A nanobody against a Thoeris anti-defense 2-like protein

Our target is the Thoeris anti-defense 2-like domain-containing protein of Ligilactobacillus murinus, or possibly one domain of it: MNIQQATRGASLNIQLGMRRKFWRKDKLVLKPTNTQNCTEMYREGKILSSRWNPNAEDLTANDWEVCAINAEENV

Our starting binder is this nanobody: QVQLVESGGGLVQAGDSLRVSCAGSGFSFSDSILGWFRQAPGKEREFVASILDDGTPNYADSVRGRFTISRDNAESMMYLQMNSLKPEDTAVYYCAAFFFDDDEPSDLGTYDYWGQGTQVTVSS

Modelled complex:
Amino acid sequence: MNIQQATRGASLNIQLGMRRKFWRKDKLVLKPTNTQNCTEMYREGKILSSRWNPNAEDLTANDWEVCAINAEENV
Amino acid sequence: QVQLVESGGGLVQAGDSLRVSCAGSGFSFSDSILGWFRQAPGKEREFVASILDDGTPNYADSVRGRFTISRDNAESMMYLQMNSLKPEDTAVYYCAAFFFDDDEPSDLGTYDYWGQGTQVTVSS
């Protein structure tokens, strides 16, 4: 997905966020918001920062995916 | 041409199990995020479960451990297995879809397409 598609998917509910595919190993997840926190950054379900700033590669990437902010325990 | 059709609703007793199904057509089913929502009379529609394109599930706290969402991309089907049903689970259950290739997306925070719903009634 591109960043627009991922942002829309991440906004479907509070449990969902978005990441670049290669961030999986670092367990980094973004939560886009319309609050003054803008886009929040999470690691392992804990907030690391607000106001994440993309670079041009992030804005133009096609490897964005929707994911859970917290890993669900299986079933 | 996008269609979502729920089925499998019915009247059951507390403690029973029921499986509801959603058939999707008119979109790339495998390139979608799918969800189940429910609405009881006089209440707002609430989130029940969602399933990502990779099969990752998410559940509302009220159903976690009792309900299981699944998808069969080959058959274009989504399922909700509902175990240990309670009277509080009585609602119209809606399936919903968000597909990645939408030329006219809806507002943020909403799925693009919705089914007409199937009634689930749990008697005590």

Residues are numbered sequentially along each chain, with no antibody numbering scheme. Every structure and every shift in binding here is a computed prediction, and none has been measured.

The site centers on a target helix bearing Gln5, Arg8, Gly9, Ser11 and Leu12. The binder's CDR3 lies along it, with Phe98 against Arg8, Gly9 and Leu12, Pro105 and Leu108 around Arg8, and Tyr111 on Leu12, while Phe100 reaches the target's Met1. From CDR1, Ile33 meets target Leu12 and Val66. From CDR2, Leu52 covers the target's strand residues Leu16, Val66 and Cys67, and Tyr59 makes a backbone hydrogen bond to its Gln15. We compare each mutant with the incumbent, the best design so far, from which it is made.

1. We begin with F98T in CDR3, and the modelled interface deteriorates sharply. The phenylalanine lies across target Arg8, Gly9 and Leu12, whereas the threonine mutant cannot be placed on the target with confidence. A glycine leaves an open patch on a helix surface, which a flat ring can plausibly cover and a short, polar side chain cannot. We keep the starting design.

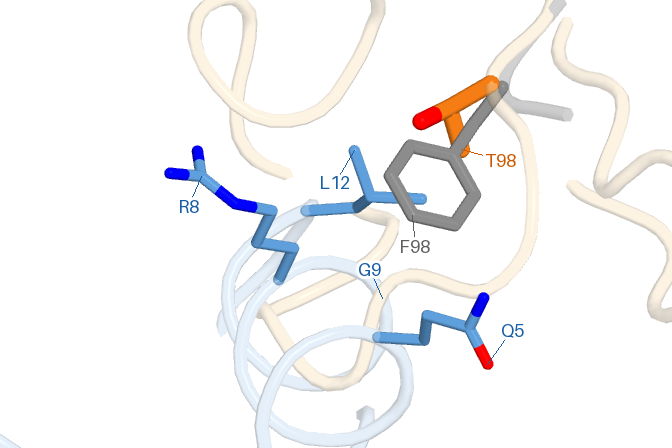
F98T laid onto the earlier design's pose, with the old side chain gray, the new one orange, and target Gln5, Arg8, Gly9 and Leu12 blue. In every panel, a dashed line is a polar contact in that particular model; only those that persist from model to model count as bonds in the text.

2. S106G, further along CDR3, is predicted to stabilize the complex. Serine and glycine both make a backbone hydrogen bond to target Arg8, so the differences lie nearby. Binder Asp112 gains a salt bridge with Arg8 and Leu108 settles against target Thr7, although Phe100 loses its backbone hydrogen bond to target Gln5. Glycine's conformational freedom may let the loop fit the helix better. This mutant becomes the incumbent.

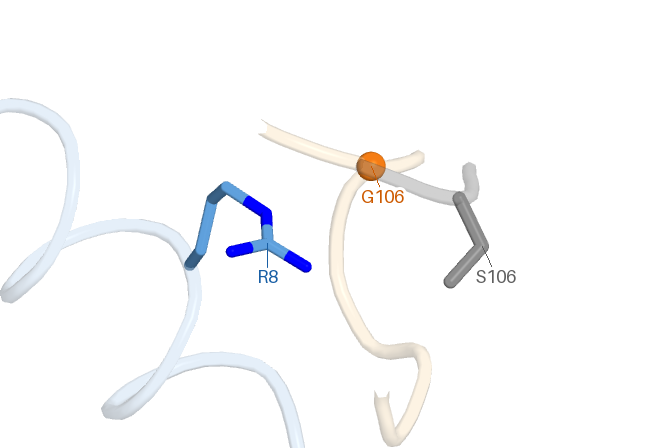
S106G beside target Arg8.

3. With D107E, the modelled interface deteriorates. The CDR3 aspartate only grazes target Arg8, and glutamate finds no lasting partner. Around target Gln5, binder Phe98 loses its packing and Phe99 its backbone hydrogen bond, while Phe100 regains its own. Since the charge is unchanged, the extra length may be disturbing the loop. Asp107 stays.

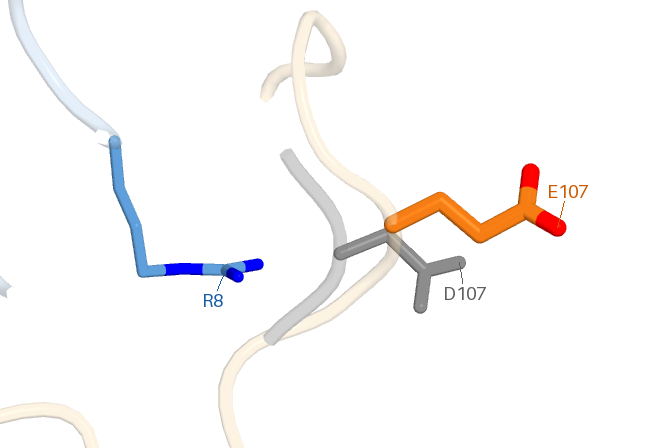
D107E with target Arg8.

4. F100L leaves the modelled interface essentially unchanged. Leucine rests against target Met1 as phenylalanine does, and binder Asp102 picks up a backbone hydrogen bond to target Gln5. The flexible, nonpolar methionine seems to accept an aliphatic partner as readily as a ring. With no clear gain, the incumbent stands.

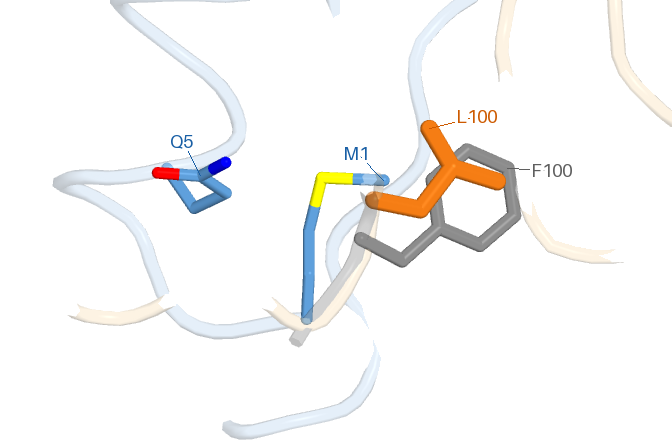
F100L with target Met1 and Gln5.

5. D107Y is predicted to destabilize the complex severely. The aspartate has just a glancing contact with target Arg8, yet with tyrosine there is no reliable binding arrangement, and so no new contacts to interpret. Perhaps the aspartate matters for the shape of CDR3 itself. The change is dropped.

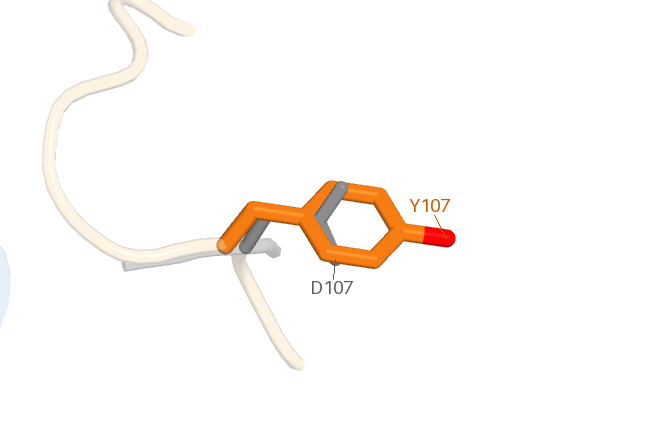
D107Y, with no target residue close enough to be drawn.

6. Next is G109Y, and the modelled interface deteriorates. This CDR3 glycine brushes target Arg8, Ser11 and Leu12. Tyrosine presses on Ser11 and hydrogen-bonds to Asn34 in a target loop, but binder Leu108 loses its own contact with Ser11. The ring may be crowding out its neighbor, a reminder that new contacts can come at a price. We retain Gly109.

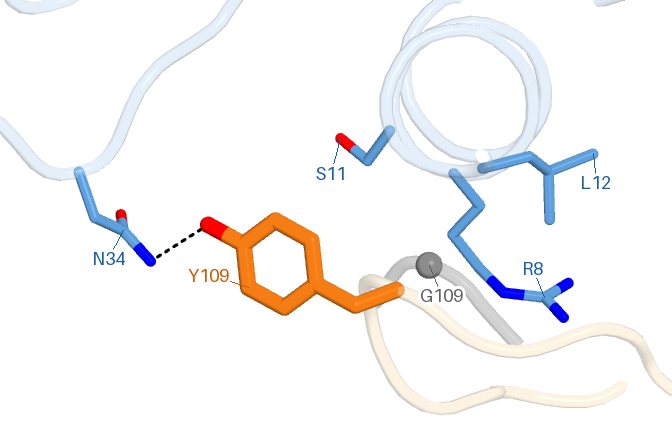
G109Y among target Arg8, Ser11, Leu12 and Asn34.

7. Together, the CDR3 changes F99L/F100L/D102N are predicted to stabilize the complex. Leu99 keeps the backbone hydrogen bond to target Gln5, and Leu100 stays against Met1. Asn102 skims target Gln5, as the aspartate does, and now Arg8 too, while binder Asp107 gains a backbone hydrogen bond to Arg8. The loop may sit more snugly around that arginine, but we cannot credit any single change. All three pass into the new incumbent.

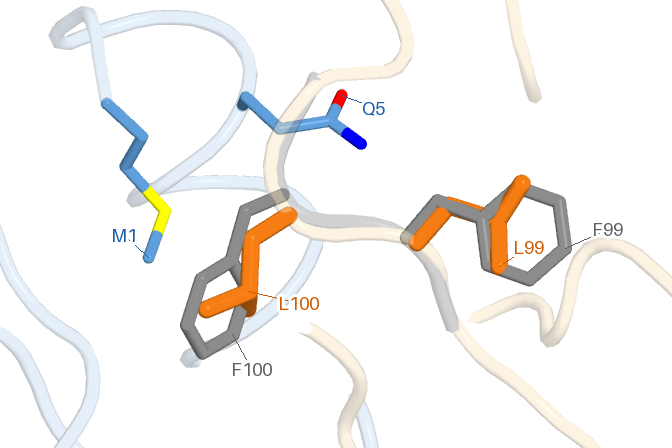
F100L and F99L with target Met1 and Gln5.

8. Under I33F/L52S/Y111G, one change in each CDR, the modelled interface deteriorates drastically. In the incumbent, Ile33 contacts target Leu12 and Val66, Leu52 covers Leu16, Val66 and Cys67, and Tyr111 leans on Leu12. The mutant has no trustworthy placement. Serine and glycine probably strip away nonpolar cover, and phenylalanine may be too bulky, but these effects cannot be separated. None of the changes is kept.

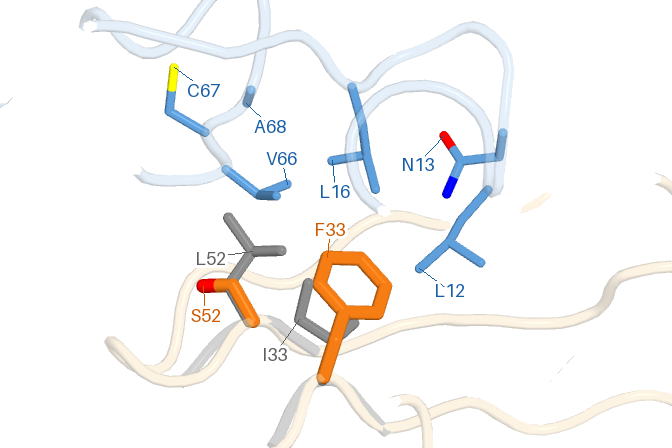
I33F and L52S laid onto the earlier design's pose, with target Leu12, Asn13, Leu16, Val66, Cys67 and Ala68.

9. D107W is predicted to destabilize the complex. Tryptophan preserves the backbone hydrogen bond that Asp107 now makes to target Arg8, so the contacts do not explain the loss. Glutamate, tyrosine and tryptophan are all larger than aspartate, which suggests that the loop prefers a short side chain here, although the penalty does not simply follow size. The incumbent holds.

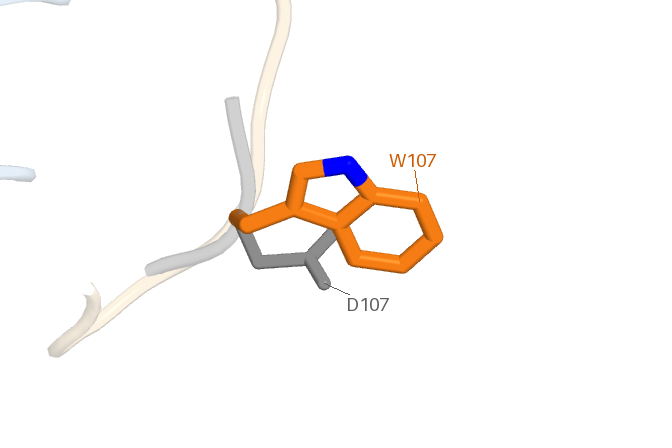
D107W, with no target residue near enough to appear.

10. With L100G, the modelled interface deteriorates greatly. Removing the side chain removes its packing against target Met1. Gly100 makes a backbone hydrogen bond to target Gln5, and binder Leu108 now meets Arg8. However, binder Phe98 and Leu99 lose their contacts with Gln5, and Gly106 loses its backbone bond to Arg8. A sizeable nonpolar residue on Met1 probably holds this stretch of loop in place, and Leu100 remains.

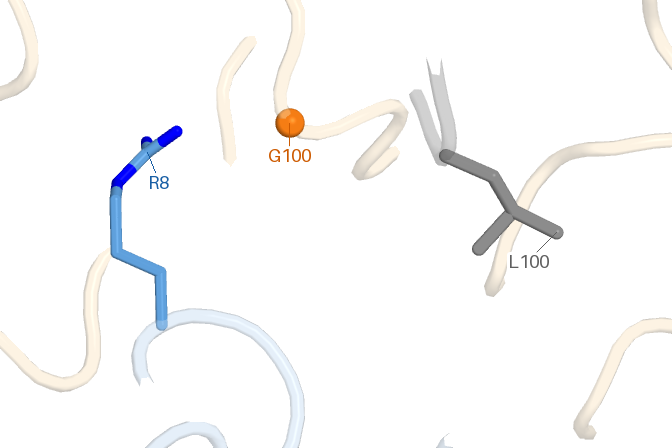
L100G with target Arg8, the old binder laid onto the new pose.

11. F98I is predicted to destabilize the complex strongly. The incumbent's ring spans target Gln5, Arg8, Gly9 and Leu12, while the isoleucine mutant finds no dependable position. Hydrophobicity alone is apparently insufficient. Like threonine, isoleucine branches close to the backbone and lacks the ring's reach and flat face. We keep Phe98.

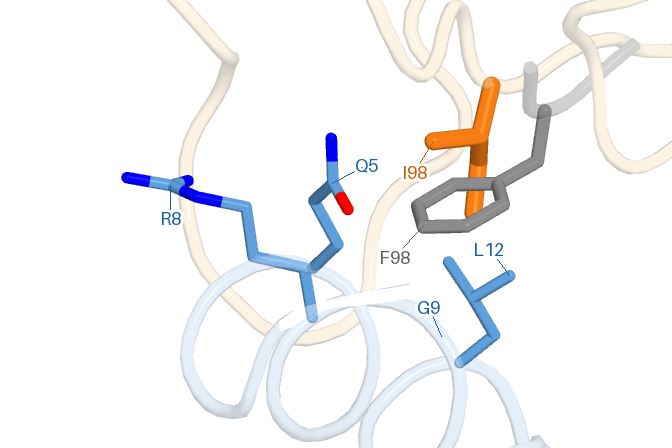
F98I with target Gln5, Arg8, Gly9 and Leu12.

12. We turn to N58T in CDR2, and the modelled interface improves. Asparagine lies against Gln15 in a target loop. Threonine keeps that contact and adds a hydrogen bond to target Asn13. Its combination of a hydroxyl and a methyl group plausibly suits this polar edge of the site, allowing it to bond and pack at once. This mutant takes over as the incumbent.

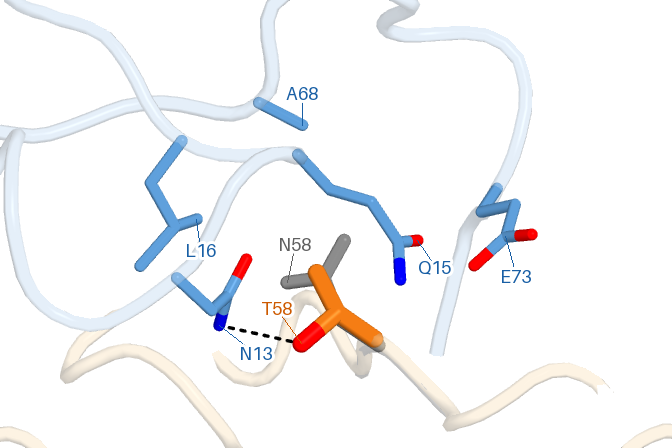
N58T with target Asn13, Gln15, Leu16, Ala68 and Glu73.

13. F98E makes the modelled interface deteriorate steeply. Glutamate forms a salt bridge with target Arg8 and still touches Leu12, but it gives up the ring's packing on Gln5 and Gly9. Binder Leu99 also loses its backbone bond to Gln5, though Leu108 gains contact with Arg8. The charge pair seems a poor exchange for nonpolar cover of the helix, and the change is discarded.

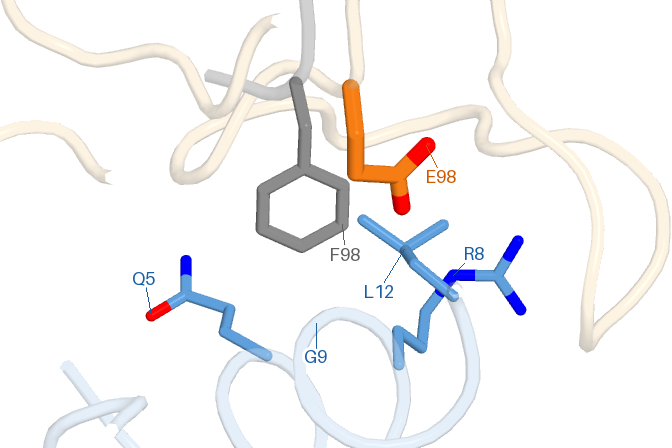
F98E facing target Gln5, Arg8, Gly9 and Leu12.

14. The reversion L100F is predicted neither to stabilize nor to destabilize the complex appreciably. Either side chain sits against target Met1, just as in mutant 4. This suggests that the gain in mutant 7 owes more to F99L, D102N or both than to F100L. The incumbent keeps its leucine.

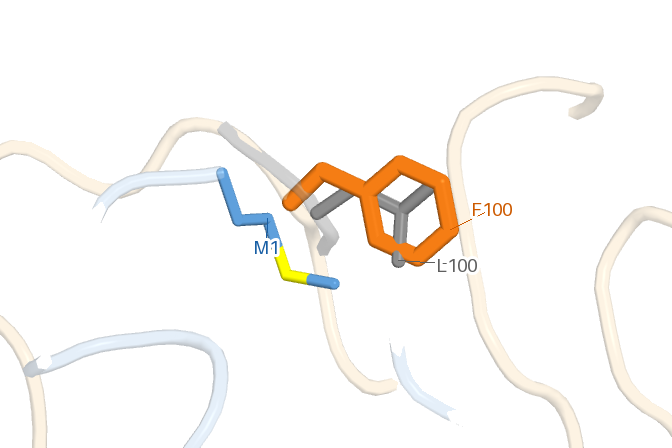
L100F next to target Met1.

15. F98K is predicted to destabilize the complex by a wide margin. Of the ring's partners on the target, lysine retains only Leu12, and the binder shifts position. Its Leu99 loses the backbone bond to target Gln5, Leu108 leaves Thr7, and Asp112 loses the salt bridge with Arg8. A flexible chain probably covers the helix poorly, and a positive charge near Arg8 may add repulsion. The incumbent is unchanged.

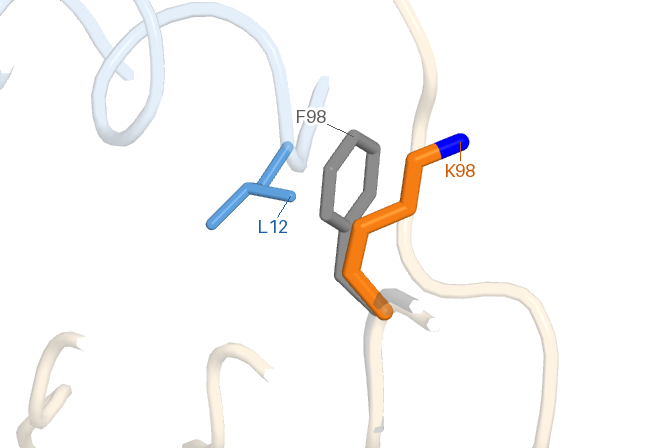
F98K with target Leu12, the old binder laid onto the new pose.

16. With F98Y, the modelled interface deteriorates severely. Tyrosine preserves the packing on target Gln5, Arg8, Gly9 and Leu12, and adds hydrogen bonds to Gln5 and to the backbone of Gln5 and Gly9. Binder Leu108 also gains contact with Arg8, so the contacts alone do not account for the result. One possibility is that burying a hydroxyl against the helix costs more, in crowding and lost hydration, than those bonds repay. Phe98 stays.

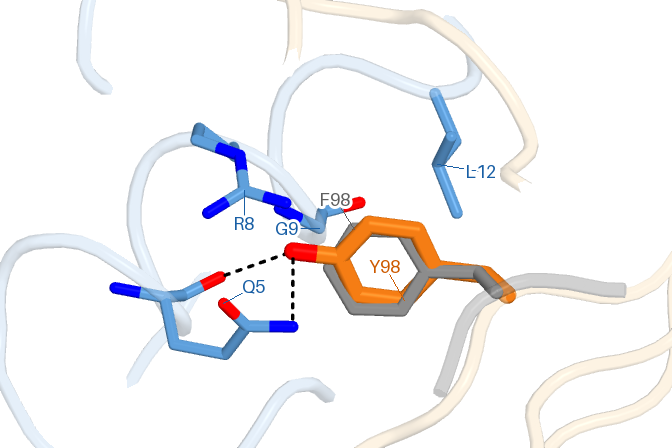
F98Y against target Gln5, Arg8, Gly9 and Leu12.

The best design overall is therefore mutant 12, which carries N58T/F99L/F100L/D102N/S106G: QVQLVESGGGLVQAGDSLRVSCAGSGFSFSDSILGWFRQAPGKEREFVASILDDGTPTYADSVRGRFTISRDNAESMMYLQMNSLKPEDTAVYYCAAFLLDNDEPGDLGTYDYWGQGTQVTVSS

Its interface is modelled with confidence, and its predicted binding is far better than that of the starting nanobody.

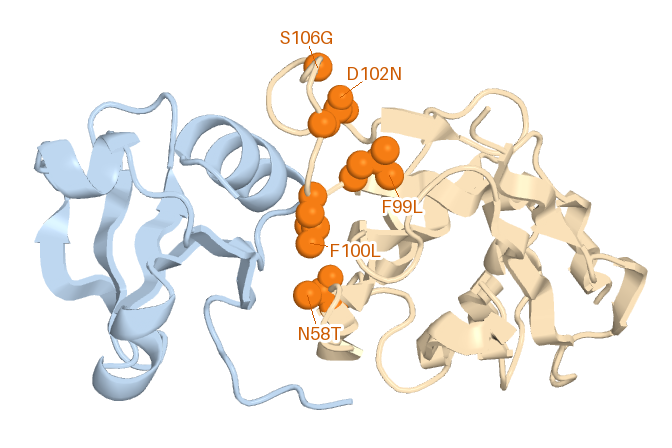
The whole final complex, with the target pale blue, the binder pale orange, and the side chains that differ from the start as orange spheres.

So what does this target want from a binder? Above all, the predictions favor phenylalanine at binder position 98, lying over target Gly9 and between Gln5, Arg8 and Leu12. Smaller, charged and even hydroxylated aromatic replacements all fare much worse. At position 100 they favor a substantial nonpolar side chain for target Met1, with leucine and phenylalanine about equal. Binder Ile33, Leu52 and Tyr111 cover the target's hydrophobic surface around Leu12, Leu16 and Val66, although we have tested them only as a group.

Around target Arg8, the predictions favor a closely fitted CDR3. Pro105 packs against the arginine, Gly106, Asp107 and Thr110 hydrogen-bond to it, and Asp112 supplies the opposite charge. Nearby, binder Leu99 makes a backbone bond to target Gln5, and Leu108 covers Thr7 and Ser11. At the target's Asn13 and Gln15, threonine is favored over asparagine at binder position 58, where it joins Phe47, Ser50 and Tyr59.

The things to avoid, on these predictions, are replacing Phe98, removing the side chain at 100, enlarging Asp107 and putting a bulky ring at 109. An added hydrogen bond or salt bridge is no guarantee of a gain here, and it looks most promising at the polar edge of the site, where it leaves the fit along the helix undisturbed.